Target: 6,7-dimethyl-8-ribityllumazine synthase, sequence: MSKAGAPTLSVDGTGLRVAVVAASRHTTVMDGLLDGARRALAEAHVEDVREVRVPGSFELPVAAARLAREGYDAVVALGVVIRGGTPHFDYVCQAATWGLTQASVETGVPVGFGVLTCDDEQQALDRAGLPGSAEDKGHEAATAAVATVLALR
Starting binder, an 88-residue minibinder and the first parent: SDEETEEEFDKIGKKLVDLFKEFLEKKKSMSKKEIKELKKEALKETFEYLDSLKKIAEENPEDEELAELYHDIRFFALFQADVIKRQS

Every structure and every binding outcome below is computed; nothing here has been measured in a laboratory.

## Candidate R86P

Problem: Summarise the predicted binding consequence of the R86P swap, made in helix 3 of the binder.

Solution: Reduced binding is predicted, so the parent keeps R86. In the parent, binder R86 lies close to the target's R69, and the two positive charges should repel each other mildly. P86 removes that charge, yet the model no longer settles on a trustworthy pose. A likely reason is that proline disturbs the helix around it, which would cost more than the lost repulsion gains.

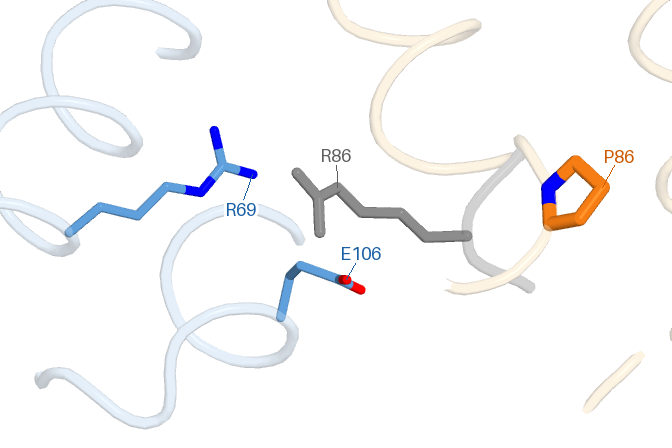
Close-up of R86P, with the old side chain in gray, the new one in orange, and target residues R69 and E106 in blue. Dashes in these pictures mark polar contacts in a single prediction; the text follows the consensus of the predictions, so the two can differ.

## Candidate F79A

Problem: What is the predicted verdict on F79A, also in helix 3?

Solution: Strongly detrimental, by prediction; F79 stays in the parent. The parent's F79 is buried among the target's P61, V62, A65, G99, Q102 and A103, a mostly greasy pocket. With A79 the model finds no reliable pose, so none of these contacts can be counted on. Alanine is probably too small to fill the space that the phenylalanine ring occupies.

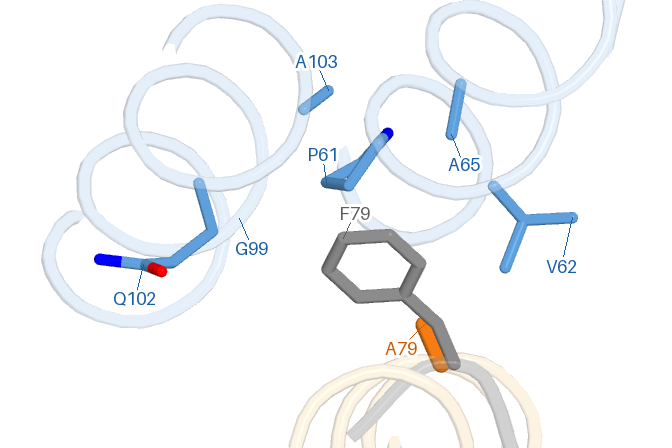
Close-up of F79A with target residues P61, V62, A65, G99, Q102 and A103.

## Candidate F20Y

Problem: With the F20Y swap in helix 1, is the binder predicted to become less sticky toward the target?

Solution: No, it is predicted to be about equally sticky, and the parent stays as it is. F20 rests against the target's Q102. Y20 keeps that contact, adds one with the target's W98, and forms a hydrogen bond to Q102. The extra contacts bring no predicted gain. Perhaps the polar hydroxyl gives up about as much in contact with water as it earns at Q102.

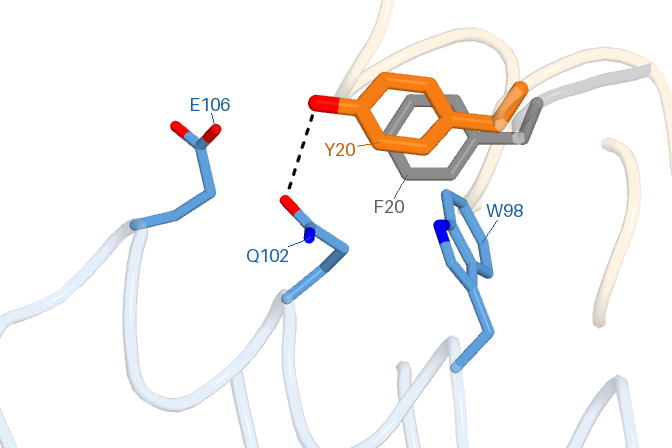
Close-up of F20Y with target residues W98, Q102 and E106.

## Candidate D18I with D72V

Problem: Summarise the predicted binding consequence of swapping D18I in helix 1 and D72V in helix 3 together.

Solution: Greatly reduced binding is predicted, and neither swap is carried forward. In the parent, D18 makes only a glancing contact with the target's Q94. D72 does much more: it forms a salt bridge with the target's R25 and lies against F58 and E59, although its charge is the same as that of E59. The pose of the double swap is not reliable. Valine has no charge to offer R25, which may well matter, but the pair was tried only together, so the blame cannot be divided.

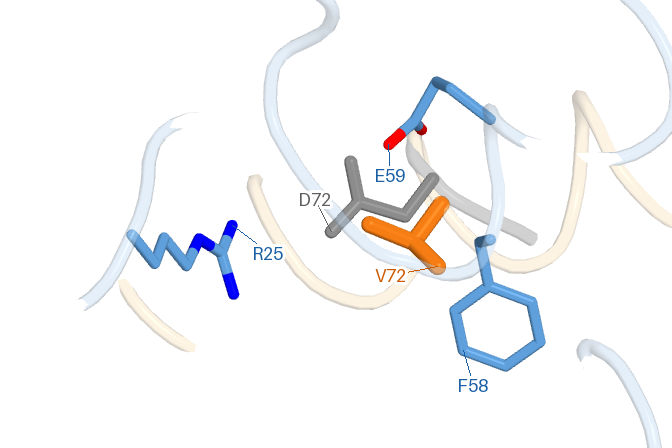
Close-up of D72V, laid onto the earlier design's pose, with target residues R25, F58 and E59.

## Candidate F76H with V83K

Problem: What is the predicted verdict on F76H and V83K, two helix 3 swaps made at once?

Solution: Strongly detrimental, by prediction; both positions revert to the parent's residues. There, F76 lies against the target's F58 and A95, while V83 touches the target's E106. The model gives no dependable pose for H76 or K83. Histidine is more polar than phenylalanine and so probably suits the greasy F58 and A95 less well. Lysine could in principle attract E106, but any such benefit does not rescue the pair, and the separate effects remain unknown.

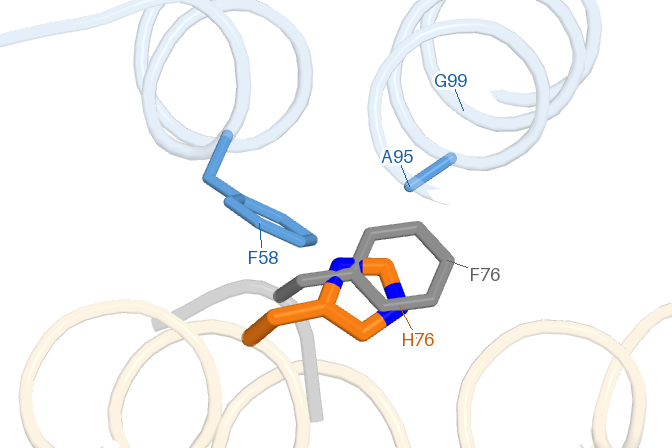
Close-up of F76H with target residues F58, A95 and G99.

## Candidate I73Y

Problem: With I73Y in helix 3, is the binder predicted to become less sticky toward the target?

Solution: Yes, much less sticky, by prediction, so the parent retains I73. That isoleucine sits against the target's F58. Y73 could have offered ring-to-ring contact there, but the model cannot place it with confidence. The likeliest reason is size: tyrosine is considerably bulkier than isoleucine and may not fit in the same space.

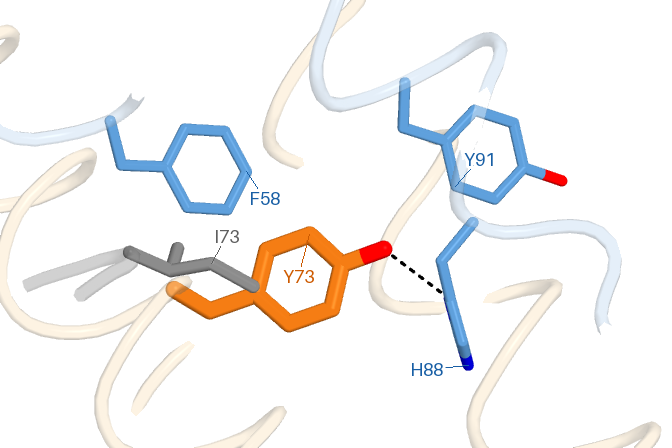
Close-up of I73Y with target residues F58, H88 and Y91.

## Candidate F79L

Problem: Summarise the predicted binding consequence of F79L, a second swap at this helix 3 position.

Solution: Greatly reduced binding is predicted, and F79 stays once more. The parent's ring touches the target's P61, V62, A65, G99, Q102 and A103. Leucine is greasy too, and larger than alanine, yet L79 also leaves the model without a trustworthy pose. Taken with F79A, this suggests that greasiness alone is not enough here, and that the pocket needs the size of an aromatic ring.

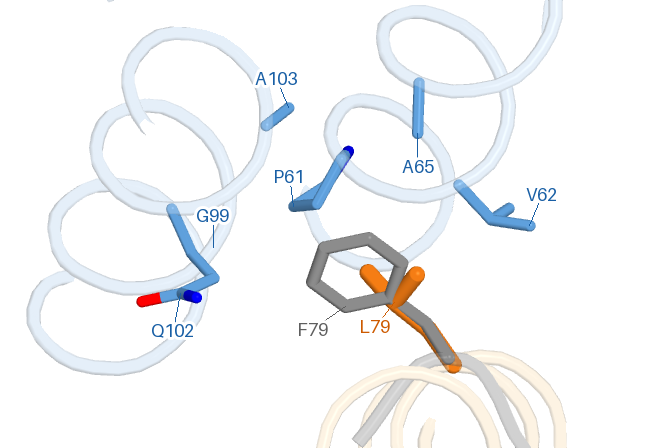
Close-up of F79L with target residues P61, V62, A65, G99, Q102 and A103.

## Candidate D82Y

Problem: What is the predicted verdict on D82Y, further along helix 3?

Solution: Strongly detrimental, by prediction; the parent keeps D82. Its negative charge forms a salt bridge with the target's R69. Y82 has no such charge, and its pose is unreliable. Losing the partner for R69 is the probable cause, though tyrosine's greater bulk could add to the harm.

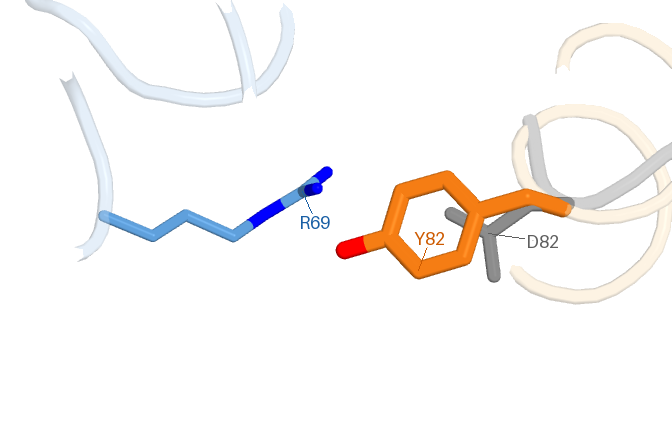
Close-up of D82Y, laid onto the earlier design's pose, with target residue R69.

## Candidate K21P

Problem: With K21P in helix 1, is the binder predicted to become less sticky toward the target?

Solution: No, it is predicted to be stickier, and P21 enters the parent. K21 lies against the target's W98, and P21 does the same. The listed contacts therefore do not explain the gain, which is a little surprising given that proline often disturbs helices.

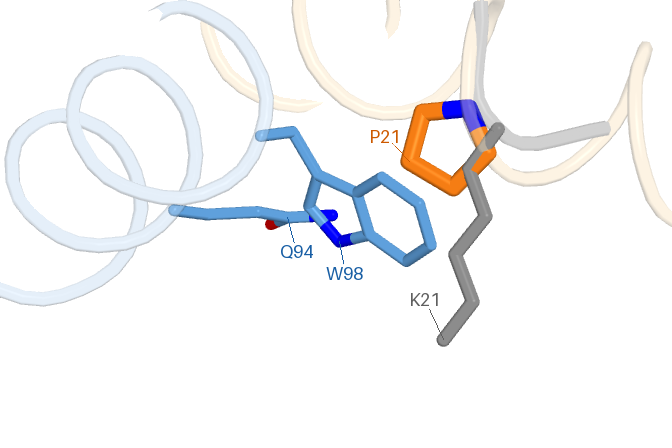
Close-up of K21P with target residues Q94 and W98.

## Candidate K14Q

Problem: Summarise the predicted binding consequence of K14Q, made in helix 1 of the parent that now carries P21.

Solution: Enhanced binding is predicted, so Q14 joins P21 in the parent. K14 lies against the target's Y91. Q14 keeps that contact and adds a hydrogen bond to the target's Q94. A neutral, polar side chain seems well matched to another glutamine, and this new bond plausibly accounts for the improvement.

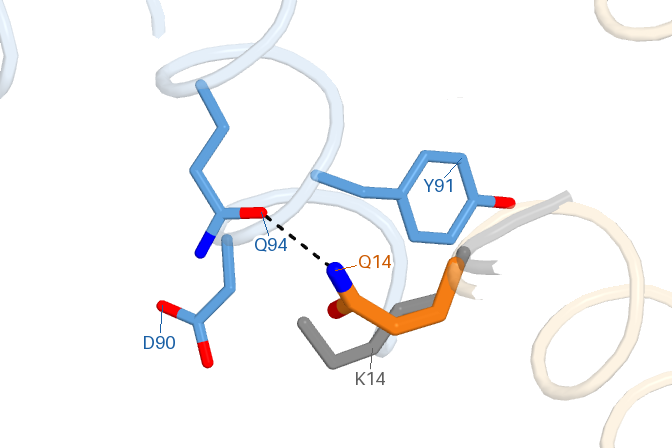
Close-up of K14Q with target residues D90, Y91 and Q94.

## Candidate P21L

Problem: What is the predicted verdict on P21L, which replaces the parent's new proline?

Solution: Detrimental, by prediction; P21 stays. L21 still lies against the target's W98. Elsewhere the binder's R86 now touches the target's R69, and its Q87 gains a hydrogen bond to E106, while its L69 loses contact with F58. On balance these changes do not clearly explain the decline.

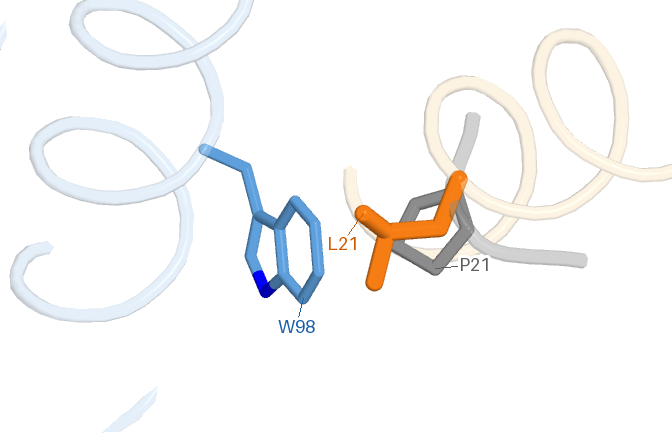
Close-up of P21L with target residue W98.

## Candidate D10M with D72R

Problem: With D10M in helix 1 and D72R in helix 3, is the binder predicted to become less sticky toward the target?

Solution: Yes, much less sticky, by prediction, and the parent keeps both aspartates. D10 sits against the target's P87, H88 and Y91 and forms a hydrogen bond to Y91. D72 holds its salt bridge with the target's R25 and touches F58 and E59. Neither new residue has a dependable pose. Arginine at 72 brings a positive charge toward R25, where repulsion is likely, but the pairing hides how much each swap contributes.

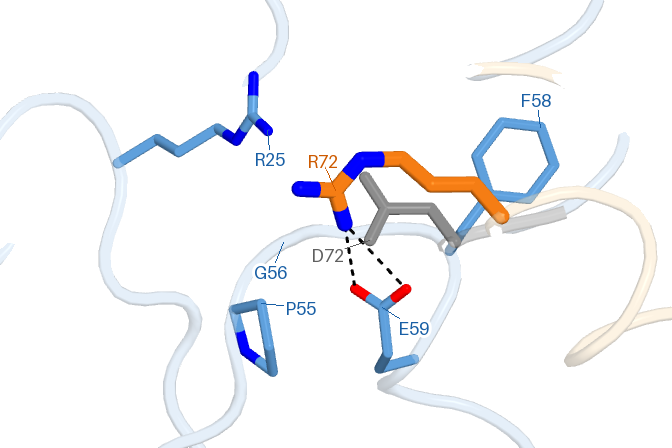
Close-up of D72R with target residues R25, P55, G56, F58 and E59.

## Candidate P21K with L69Q

Problem: Summarise the predicted binding consequence of P21K in helix 1 together with L69Q in helix 3.

Solution: Greatly enhanced binding is predicted, and both swaps enter the parent, returning position 21 to its original lysine. K21 still touches the target's W98. L69 had rested on the target's F58 and H88; Q69 keeps only H88. In helix 1, however, V17 gains contact with W98, F20 with G99, and L24 with Q102. This fuller greasy contact probably helps, but nothing here shows which swap brings it about.

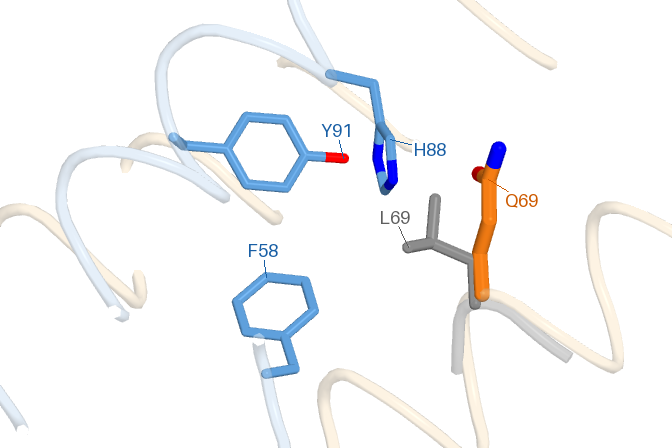
Close-up of L69Q with target residues F58, H88 and Y91.

## Candidate E6N with F76Y

Problem: What is the predicted verdict on E6N in helix 1 and F76Y in helix 3, swapped together?

Solution: Strongly detrimental, by prediction; neither is kept. E6 has no steady contact with the target, whereas F76 rests on the target's F58, P61 and A95. The pose with N6 and Y76 cannot be trusted. Tyrosine keeps the ring but adds a polar hydroxyl, which may be unwelcome among such greasy neighbours. E6N looks the less likely culprit, though it was not tested alone.

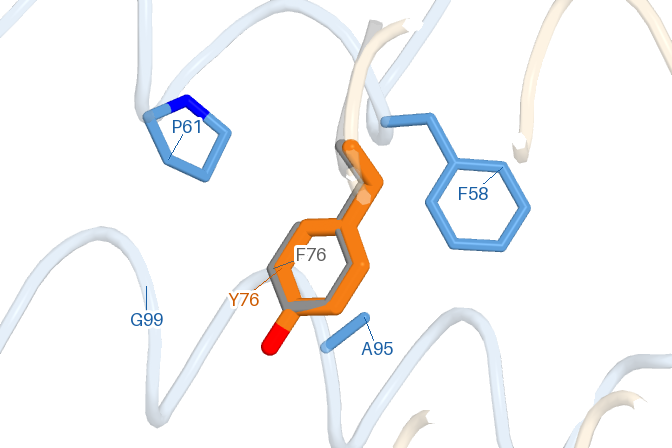
Close-up of F76Y with target residues F58, P61, A95 and G99.

## Candidate D10P with Q69R

Problem: With D10P in helix 1 and Q69R in helix 3, is the binder predicted to become less sticky toward the target?

Solution: Yes, much less sticky, by prediction, so D10 and Q69 remain. D10 touches the target's P87, H88 and Y91 and bonds to Y91 through hydrogen; Q69 touches H88. The model places neither P10 nor R69 reliably. Proline's side chain cannot form the hydrogen bond that D10 makes, a plausible part of the loss, but the effect of Q69R cannot be separated from it.

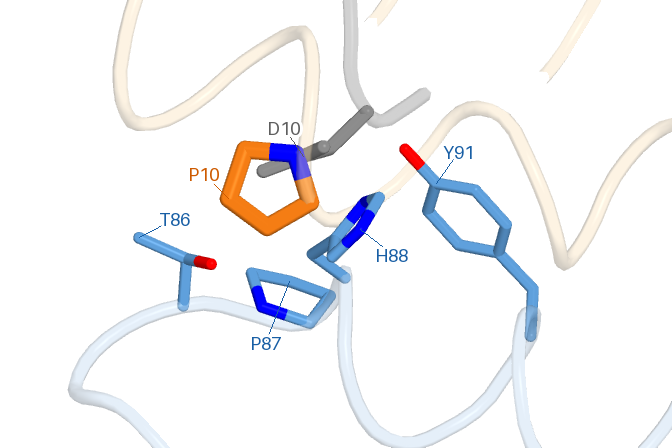
Close-up of D10P, laid onto the earlier design's pose, with target residues T86, P87, H88 and Y91.

## The overall best

The last parent is the overall best, and is predicted to bind far better than the starting binder. It differs from it by K14Q and L69Q: SDEETEEEFDKIGQKLVDLFKEFLEKKKSMSKKEIKELKKEALKETFEYLDSLKKIAEENPEDEELAEQYHDIRFFALFQADVIKRQS

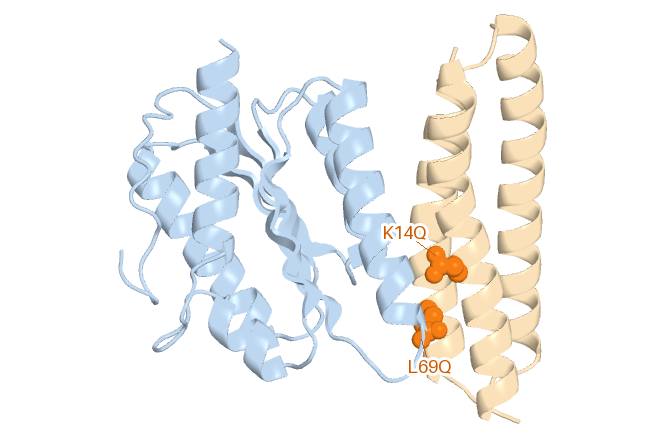
The whole final complex, with the target in pale blue, the binder in pale orange, and the side chains that differ from the start as orange spheres.

## What this target wants

Problem: What do the predictions favor in a binder for this target?

Solution: They favor a greasy core in helix 3, flanked by well-placed charges. Position 79 carries the clearest demand: phenylalanine, since both alanine and leucine fare far worse alone. Position 73 favors isoleucine over the bulkier tyrosine. Position 76 appears to want phenylalanine against the target's F58, P61 and A95, though histidine and tyrosine each failed alongside another swap.

Around that core, the predictions favor a negative charge at 82 to meet the target's R69, and probably one at 72 to meet R25, though position 72 was only ever changed in pairs. Aspartate at 10 also looks worth keeping for Y91, with the same doubt. At 86, arginine is preferred to proline despite its nearness to R69.

In helix 1, glutamine at 14 is favored for its reach to both Y91 and Q94, while position 20 accepts phenylalanine or tyrosine about equally. Position 21 remains unsettled: proline beats lysine in the starting binder and leucine later on, yet lysine returns in the best design alongside Q69. Glutamine at 69 is promising, but its own share of that gain is unknown.

What to avoid, then, is shrinking the ring at 79, crowding position 73, and removing the charge at 82.